# Heavy- and light-chain replacements against a GST N-terminal domain

Target, GST N-terminal domain-containing protein: MITLYQFEDCPYCAMVRAVLEDLEIPYKKADVSRDKSDPVRKMLLLKSGVGTVPVAEINGEFIGESAAIIECLKKLKVG

Starting antibody Fv, each chain numbered sequentially: VH: QVQLVQSGAEVKKPGASVKVSCETSGYTFLNHAISWVRQAPGHGLEWMGWIFTFSGYTNYAQKLQGRVTMTTDTSTSTAYMELRSLRSDDTAVYYCARGVDSPRHLAYWGQGTLVTVSS VL: DIQMTQSPSSVSASVGDRVTITCRASQGVGKLVAWFQHKPGKAPKLLIYAASILQSGVPSRFSGSGSGTDFTLTISSLQPEDFATYYCQQGYGRSLTFGQGTRLEIK

Predicted complex (target, then binder):
């Protein structure tokens, strides 16, 4: 199960969505508050180490920053 | 109970490689990343990198880029760290560690593996 | 990489003393700081994570505080088993870095 924590209009989030779709990897979108004091935003910072979106949750592990997420997705697809 | 059991001590010459194993038990291997940390004699702790066991994604310390490879074997629930082109300042105790819910909060540690690099 | 600078490098103290160790990050790390205790011949032991959350099984005499760049570990009443080396560690972003360590010695 992959969940992408994101904003729909965020360009970096769009890049990750495009890679997920190109690689045909199933995922859920989870839109988050723009307010960094929101509890979900705080949880994402604690678990991923980054204060921005996108953040991907992959099998319970949290990875932030679009370049790192994309690298992770390409490794997952190759196996 | 979570256990991380590492391979035994090694003595290597400069220029060689070493591969340390970390066999895990007491939890679902693919649900947690494995981090590697070392300590040279007389020095503090130094993070080497982590591997997300589910995806195989690795994140290495910048100073070790190009010399380190972290891998896993899912069938044996074992993580590996290989360090190449060894130098005398790579002499250290090498630890594997697992976080609770990220590779950042290292609650569970292996017993350590001494690697000595000498000519 | 974010550098973590601990102070002091060593401290000499007696059983029952209050001991404070500080750690300063070279840039803001939010609350993403952990503290470890390390004794010779043993693996490091996690004491505190997220700056102030006590790890399960760690005595309540240990506490942590701080946010941003300045962080503190406090031992409220030193016990004989607390003589060890202590490390802070930041977990912001893609790298982890440890402070250089603080050796706590018996006076």
């Amino acid at each position: 199960m992959i969940t992408l924590y994101q904003f729909e209009d965020c360009p970096y989030c769009a890049m990750v969505r495009a890679v997920l779709e190109d690689l045909e990897i199933p995922y859920k979108k989870a839109d988050v508050s723009r307010d960094k004091s929101d509890p979900v935003r705080k949880m994402l910072l604690l678990k991923s180490g980054v204060g921005t979106v996108p953040v991907a949750e992959i099998n319970g592990e949290f990875i932030g920053e679009s370049a790192a997420i994309i690298e992770c997705l390409k490794k997952l697809k190759v196996g | 109970q979570v256990q991380l059991v590492q391979s035994g001590a090694e003595v290597k010459k400069p220029g060689a490689s070493v591969k340390v194993s970390c066999e895990t038990s007491g939890y679902t291997f693919l649900n947690h990343a494995i981090s590697w940390v070392r300590q040279a004699p007389g020095h503090g702790l130094e993070w080497m990198g982590w591997i997300f066991t589910f995806s195989g994604y690795t994140n290495y310390a910048q100073k070790l880029q190009g010399r380190v490879t972290m891998t896993t074997d899912t069938s044996t629930s074992t993580a590996y760290m290989e360090l190449r082109s060894l130098r005398s300042d790579d002499t250290a105790v090498y630890y594997c560690a697992r976080g609770v819910d990220s590779p950042r909060h290292l609650a569970y540690w292996g017993q350590g593996t001494l690697v000595t690099v000498s000519s | 990489d974010i550098q973590m600078t601990q102070s002091p490098s060593s401290v000499s103290a007696s059983v029952g003393d209050r001991v404070t160790i500080t750690c300063r990050a070279s840039q803001g790390v939010g609350k993403l700081v952990a503290w470890f205790q390390h004794k010779p011949g043993k693996a490091p032991k996690l004491l505190i994570y997220a700056a102030s959350i006590l790890q399960s099984g760690v005595p309540s005499r240990f506490s942590g505080s701080g946010s941003g760049t300045d962080f503190t570990l406090t031992i409220s009443s030193l016990q004989p088993e607390d003589f060890a080396t202590y490390y802070c560690q930041q977990g912001y972003g893609r790298s982890l870095t440890f402070g250089q360590g603080t050796r706590l010695e018996i006076k």

No laboratory measurements stand behind what follows; the structures and the effects on binding are all computational predictions.

## Heavy-chain A33F + light-chain K31E

The way I see it, A33F + K31E was a predicted gain for binding, and both replacements were carried into the parent sequence. Heavy-chain Ala33, in CDR-H1, had offered only a backbone hydrogen bond to target Glu61. Phe33 instead laid its ring against target Glu61 and Ile63, probably helped by its larger nonpolar surface. Nearby, heavy-chain Phe52 picked up target Ile58 and Cys72, and heavy-chain Tyr57 reached target Ala68. Light-chain residue 31, in CDR-L1, had no steady target contact as Lys or as Glu, so its share of the gain is unknown.

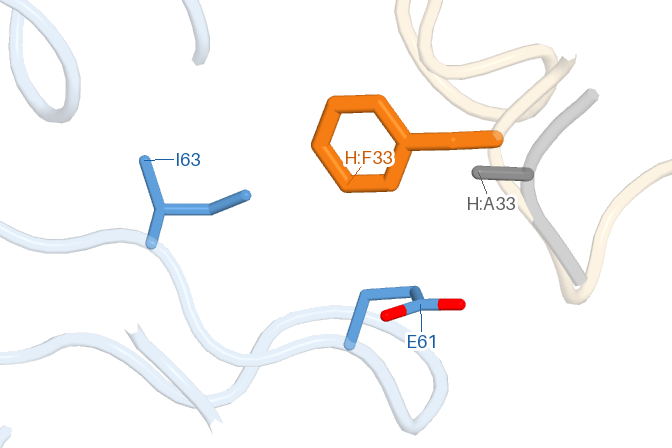
Heavy-chain A33F beside target Glu61 and Ile63, with the old side chain in gray, the new one in orange and the target's residues in blue. Here and below, any dashes link polar atoms that lie close in one sampled model; only those that persist from model to model count as bonds in the text.

## Heavy-chain L30S + F52L

With L30S + F52L in place, the target was predicted to be engaged far worse than by the parent sequence, which stayed unchanged. Heavy-chain Leu30, in CDR-H1, had made a backbone hydrogen bond to target Asn59. Heavy-chain Phe52, in CDR-H2, had covered target Ile58, Glu61, Ile63 and Cys72. The model found no reliable placement for the variant, so its new contacts cannot be read. Leu is nonpolar like Phe but smaller and not aromatic, which may have left that broad patch poorly filled. The pair does not show which replacement did the harm.

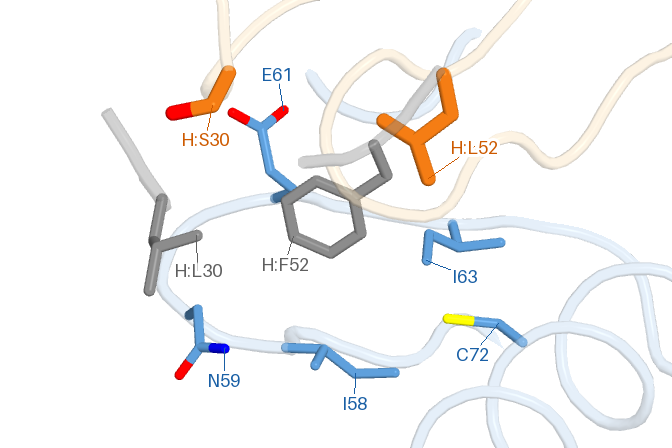
Heavy-chain F52L and L30S near target Ile58, Asn59, Glu61, Ile63 and Cys72.

## Heavy-chain Y57F + R104S

Against the target, Y57F + R104S made for a far worse binder by prediction, and neither replacement was kept. Heavy-chain Tyr57, in CDR-H2, had rested on target Ala68, Glu71 and Cys72; Phe keeps the ring but drops the hydroxyl. Heavy-chain Arg104, in CDR-H3, had used its side chain to hydrogen-bond the backbone of target Lys47 and Ser48 while covering Ser48 and Gly49. Ser is much shorter and uncharged, so it may have been unable to replace that reach. No dependable pose emerged, and the two effects remain entangled.

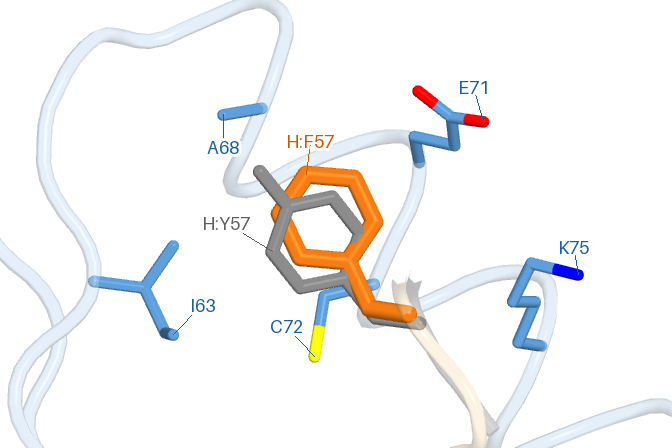
Heavy-chain Y57F near target Ile63, Ala68, Glu71, Cys72 and Lys75.

## Heavy-chain F54A + Y57F

F54A + Y57F probably impaired binding severely, so the parent sequence again stood. Heavy-chain Phe54, in CDR-H2, had packed against target Ile58, Asn59 and Leu76. Ala removes the whole ring, and the likely cost was nonpolar contact with Ile58 and Leu76. Y57F had now appeared in two poorly predicted pairs, each time with a partner that removed a large side chain, so its own effect was still not isolated. The variant's pose was too uncertain to show what replaced the old contacts.

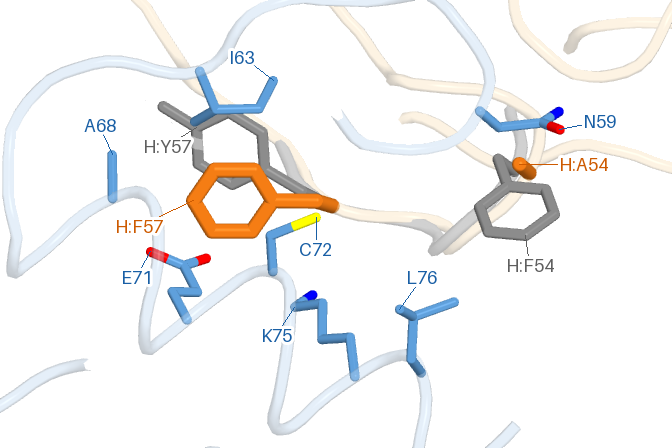
Heavy-chain Y57F and F54A, with the variant laid onto the earlier design's pose, near target Asn59, Ile63, Ala68, Glu71, Cys72, Lys75 and Leu76.

## Heavy-chain G56W + D101T

In the modelled comparison of G56W + D101T with the parent sequence, the variant came out far worse and was set aside. Heavy-chain Gly56, in CDR-H2, had made a backbone hydrogen bond to target Lys75, while heavy-chain Asp101, in CDR-H3, had only grazed target Lys47. Trp is the bulkiest residue and Gly the smallest, so crowding at position 56 is a reasonable suspicion. It is no more than that, because the variant had no trustworthy pose and the replacements came together.

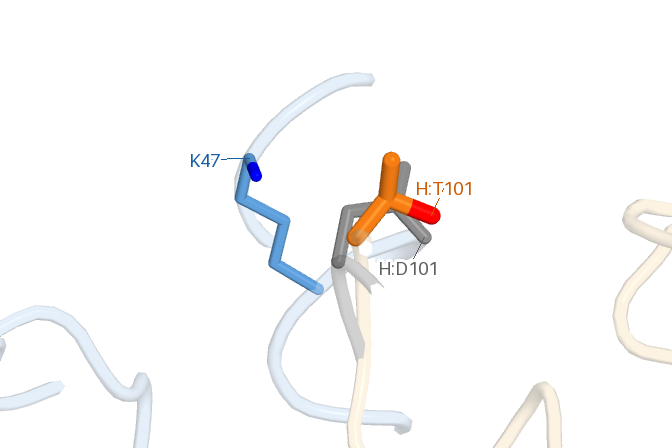
Heavy-chain D101T beside target Lys47.

## Heavy-chain N31S

With N31S, binding was predicted to hold steady, and the parent sequence kept its Asn. Heavy-chain Asn31, in CDR-H1, had formed a hydrogen bond with target Asn59. Ser31 lost that bond and made only glancing contact with target Asn59 and Glu61. Ser is smaller but still polar, and the near-equal result suggests that the lost hydrogen bond contributed little to the predicted binding.

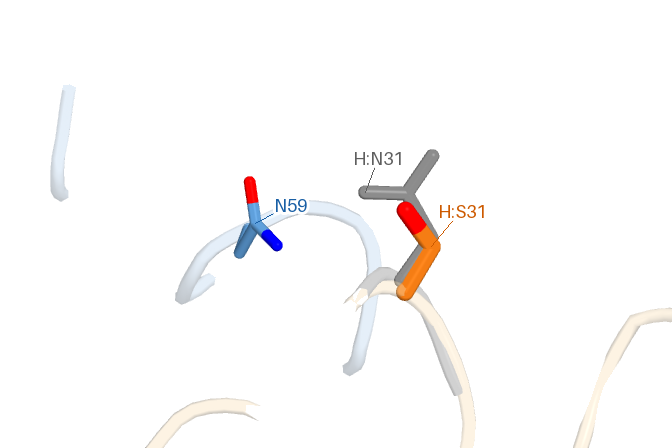
Heavy-chain N31S beside target Asn59.

## Heavy-chain H105F + light-chain Y92R

The way I see it, H105F + Y92R was a predicted gain for binding, and both replacements joined the parent sequence. Heavy-chain His105, in CDR-H3, had barely met target Leu46, whereas Phe105 packed firmly against it. A nonpolar ring plausibly suits Leu better than the more polar His. Light-chain Tyr92, in CDR-L3, had lightly touched target Leu45, Gly49 and Gly51; Arg92 kept only a light touch on Gly49. Heavy-chain Ser102 also gained side-chain hydrogen bonds to the backbone of target Leu46 and Lys47. The contacts favor H105F as the main contributor, but the pair does not prove it.

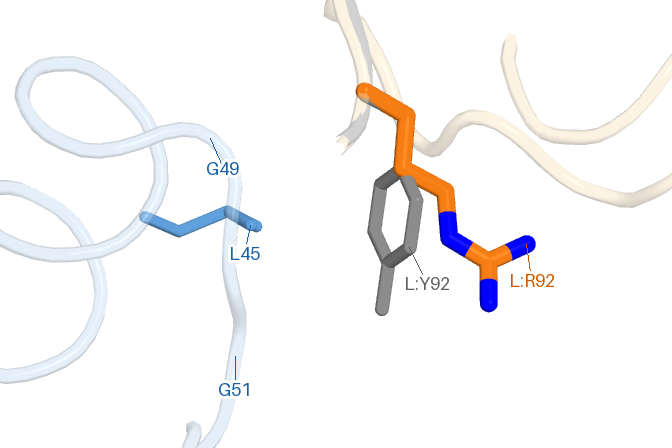
Light-chain Y92R near target Leu45, Gly49 and Gly51.

## Heavy-chain F52V + light-chain L32M

With F52V + L32M in place, the target was predicted to be engaged far worse than by the parent sequence, which was retained. Heavy-chain Phe52 had been covering target Ile58, Glu61 and Cys72. Light-chain Leu32, in CDR-L1, had packed on target Leu45, Leu46 and Gly49. Val is nonpolar but much smaller than Phe, so lost surface at position 52 is a likely factor. Met is closer to Leu in character, yet its effect cannot be separated here, and the model gave no firm pose.

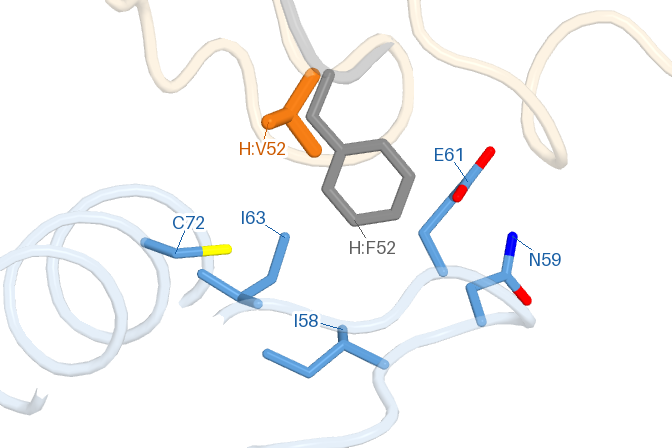
Heavy-chain F52V, with the variant laid onto the earlier design's pose, near target Ile58, Asn59, Glu61, Ile63 and Cys72.

## Heavy-chain Y57M + R104S

Against the target, Y57M + R104S made for a far worse binder by prediction, and the parent sequence did not change. This time the pose could be read. Met57 still covered target Glu71 and Cys72, but exchanged Ala68 for Ile63. Ser104 merely brushed target Gly49, and Arg104's hydrogen bonds to the backbone of Lys47 and Ser48 were gone. Heavy-chain Asp101 traded its backbone hydrogen bond to target Lys47 for a salt bridge with the same residue. The short Ser side chain probably accounts for part of the loss, though Y57M may have added to it.

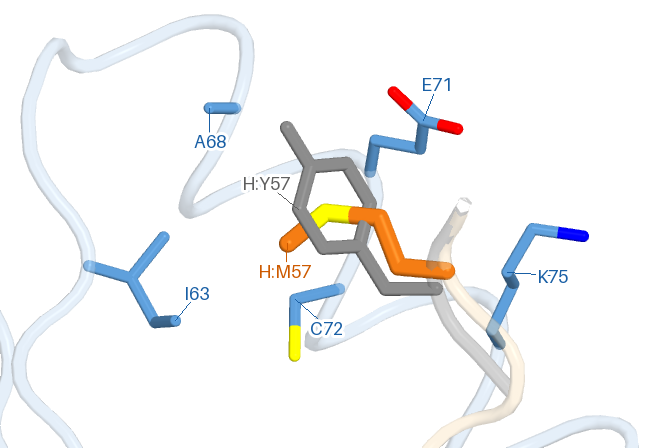
Heavy-chain Y57M near target Ile63, Ala68, Glu71, Cys72 and Lys75.

## Heavy-chain F33G

F33G probably impaired binding severely, and Phe33 stayed in the parent sequence. Tested alone, this replacement isolates the position. Phe33 had packed on target Glu61 and Ile63; Gly33 only skimmed Glu61. Around it, heavy-chain Phe52 gained Ile63 but lost Ile58 and Cys72, and heavy-chain Ser55 lost Leu76. A new backbone hydrogen bond from heavy-chain Thr53 to target Glu61 did not make up the difference. The simplest inference is that removing the large aromatic side chain left too little contact surface.

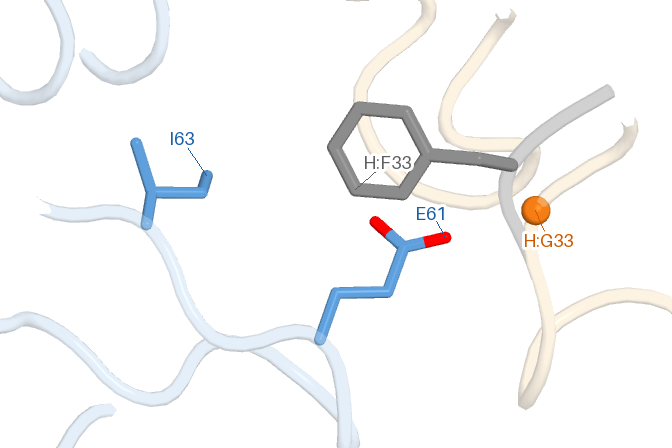
Heavy-chain F33G beside target Glu61 and Ile63.

## Heavy-chain F52N + Y57D

In the modelled comparison of F52N + Y57D with the parent sequence, the variant came out far worse and was not carried forward. The replacements swapped two neighboring aromatic residues of CDR-H2 for polar ones. Phe52 had packed on target Ile58, Glu61 and Cys72, and Tyr57 on target Ala68, Glu71 and Cys72. Asp57 would place a negative charge near the negative Glu71, a probable source of repulsion. With no reliable pose and two simultaneous replacements, the damage cannot be divided between them.

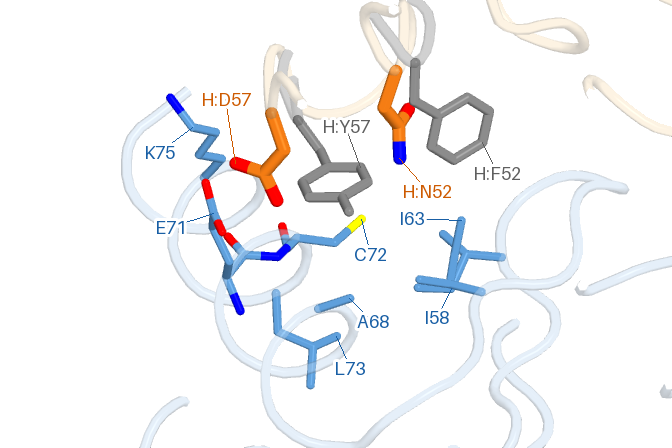
Heavy-chain F52N and Y57D, with the variant laid onto the earlier design's pose, near target Ile58, Ile63, Ala68, Glu71, Cys72, Leu73 and Lys75.

## Heavy-chain S102K

With S102K, binding was predicted to weaken greatly, so Ser102 was kept. In CDR-H3, the Ser side chain had hydrogen-bonded the backbone of target Leu46 and Lys47. Lys102 lost both bonds and packed on Leu46 instead. Heavy-chain Arg104 also lost its hydrogen bond to the backbone of Lys47. Since this was a single replacement, the predicted loss belongs to it; a long, positively charged side chain was probably a poor fit so near target Lys47.

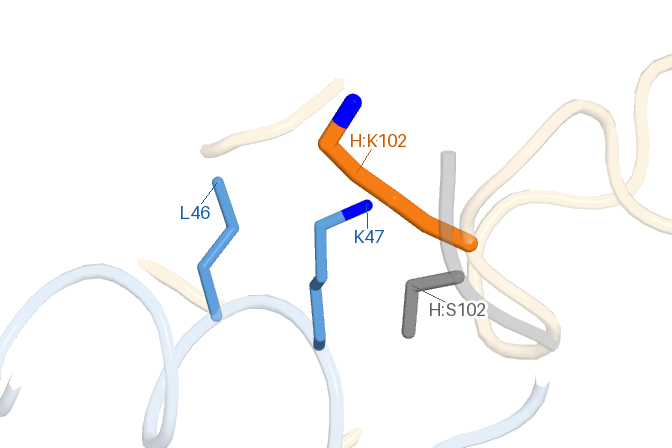
Heavy-chain S102K beside target Leu46 and Lys47.

## Heavy-chain F33Y + Y57M

The way I see it, F33Y + Y57M was a large predicted loss for binding, and the parent sequence kept both original residues. Tyr33 still packed on target Glu61 but no longer on Ile63. Met57 covered target Ile63, Glu71 and Cys72, giving up Ala68. The added hydroxyl makes Tyr more polar than Phe, which may suit Ile63 less well. Even so, the pair leaves open whether position 33, position 57 or both caused the drop.

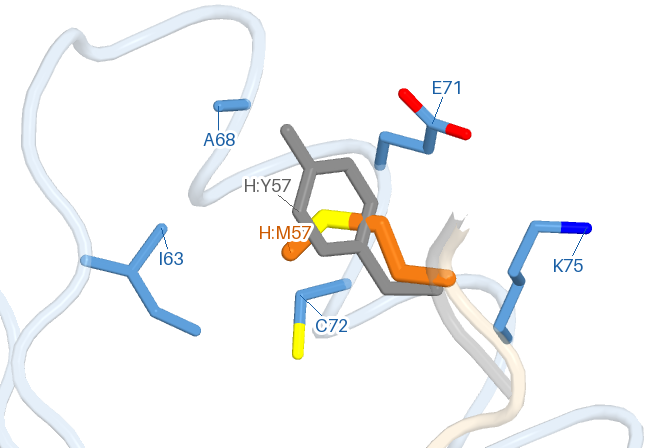
Heavy-chain Y57M near target Ile63, Ala68, Glu71, Cys72 and Lys75.

## Light-chain R92D + R94E

With R92D + R94E in place, the target was predicted to be engaged far worse than by the parent sequence, and both Arg residues remained. In CDR-L3, light-chain Arg92 had only skimmed target Gly49, but Arg94 had packed on target Ala68 and formed a salt bridge with Glu71. Glu94 reverses that charge, so attraction probably became repulsion. No dependable pose was obtained, and the contribution of R92D is unresolved.

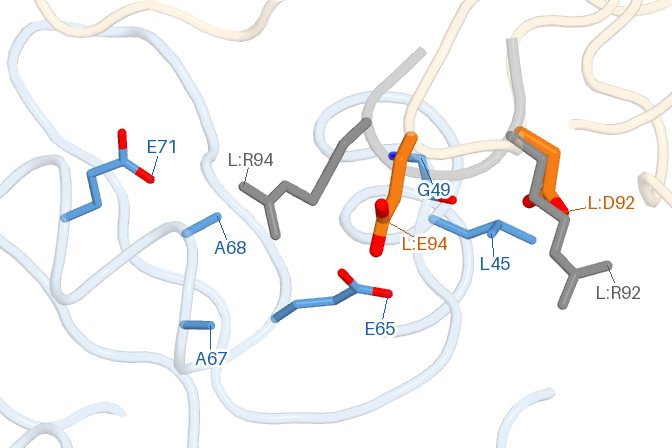
Light-chain R94E and R92D, with the variant laid onto the earlier design's pose, near target Leu45, Gly49, Glu65, Ala67, Ala68 and Glu71.

## Heavy-chain D101N

Against the target, D101N made for an essentially unchanged binder by prediction, and Asp101 was retained. The backbone hydrogen bond from position 101 to target Lys47 survived the replacement. Asn is close to Asp in size but uncharged, so the negative charge appears to matter little here.

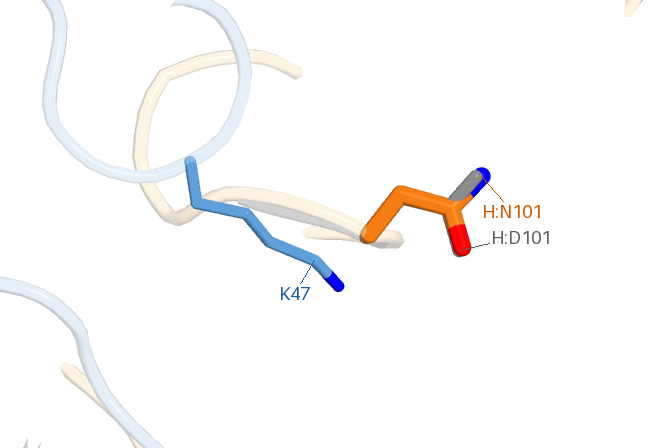
Heavy-chain D101N beside target Lys47.

## Heavy-chain R104N

R104N probably impaired binding, a plain loss by prediction, and Arg104 was kept. Asn104 hydrogen-bonded the backbone of target Leu46, but gave up Arg's bonds to the backbone of Lys47 and Ser48 and its packing on Ser48 and Gly49. Heavy-chain Ser102 also lost its bond to the backbone of Lys47. New contacts elsewhere in CDR-H2 did not compensate. Asn is polar but shorter than Arg, which probably limited its reach.

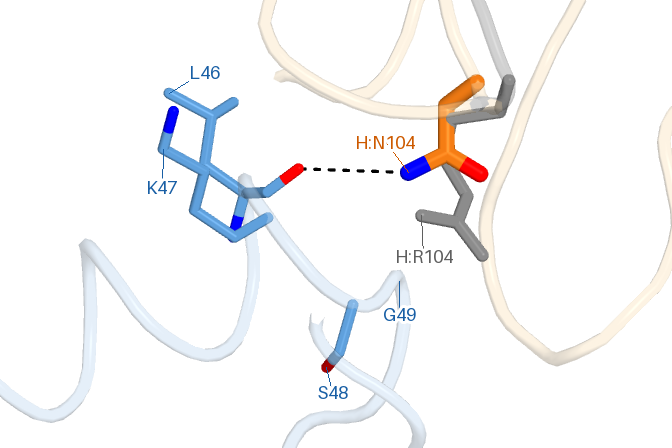
Heavy-chain R104N near target Leu46, Lys47, Ser48 and Gly49.

## Light-chain G30E

In the modelled comparison of G30E with the parent sequence, the variant came out better, and Glu30 was carried forward. Light-chain Gly30, in CDR-L1, had made no steady contact with the target. Glu30 packed on target Leu45, probably because it supplied a side chain where there had been none. The contacts do not show whether its charge also helped.

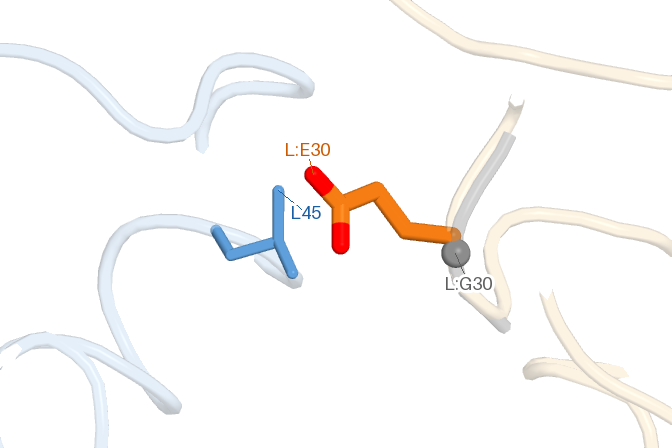
Light-chain G30E beside target Leu45.

## Heavy-chain P103L

With P103L, binding was predicted to weaken greatly, and Pro103 stayed. In CDR-H3, Pro had made only slight contact with target Lys47 and Glu61, while Leu103 packed on target Leu46 and Lys47. The variant therefore gained visible contact yet fared far worse, and the contacts do not explain why.

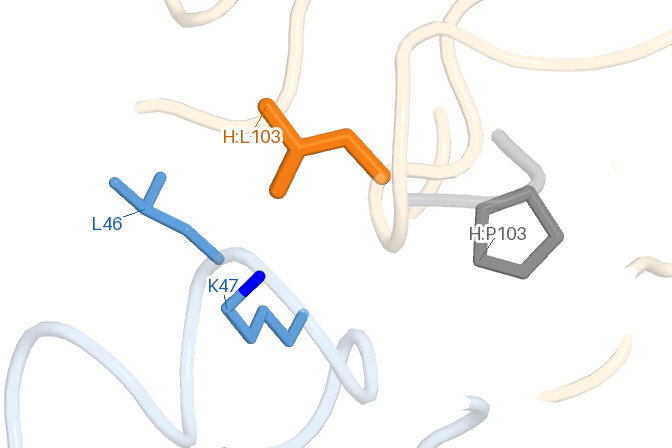
Heavy-chain P103L beside target Leu46 and Lys47, with the old binder laid onto the new pose.

## The best design

The best design was the parent sequence as it stood after G30E. It carried heavy-chain A33F + H105F and light-chain G30E + K31E + Y92R, and was predicted to bind far better than the starting antibody.

Final antibody Fv: VH: QVQLVQSGAEVKKPGASVKVSCETSGYTFLNHFISWVRQAPGHGLEWMGWIFTFSGYTNYAQKLQGRVTMTTDTSTSTAYMELRSLRSDDTAVYYCARGVDSPRFLAYWGQGTLVTVSS VL: DIQMTQSPSSVSASVGDRVTITCRASQGVEELVAWFQHKPGKAPKLLIYAASILQSGVPSRFSGSGSGTDFTLTISSLQPEDFATYYCQQGRGRSLTFGQGTRLEIK

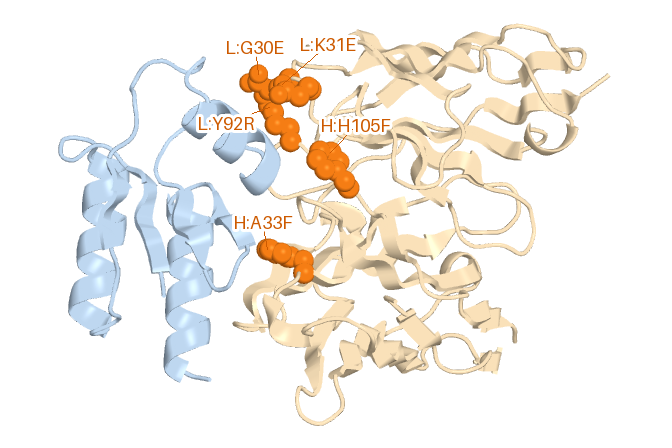
The whole final complex, with the target in pale blue, the binder in pale orange and the side chains that differ from the start as orange spheres.

## What this target wants from a binder

The predictions favor a broad aromatic surface on the heavy chain. Phe33 has the firmest support: installing it accompanied a gain, and replacing it with Gly alone brought a large loss. Phe52, Phe54 and Tyr57 cover target Ile58, Ile63, Ala68, Cys72 and Leu76, and every variant that changed them fared far worse. Those changes always came in pairs, however, so their individual weights are uncertain. Phe105 against target Leu46 also looks favorable, with the same caution.

In CDR-H3, the predictions favor a small hydroxyl side chain at Ser102 and a long, hydrogen-bonding one at Arg104, both addressing the backbone around target Lys47. Pro103 is best left alone, although the reason is unclear. Positions 31 and 101 are more forgiving: N31S and D101N each changed little.

On the light chain, Arg94 suits the acidic residues Glu65 and Glu71, and Glu30 adds useful contact at Leu45. Leu32 covers Leu45, Leu46 and Gly49, but its importance was never isolated. The changes to avoid are small or polar substitutes in the aromatic patch, negative charge facing Glu71, and a long positive side chain at heavy-chain position 102.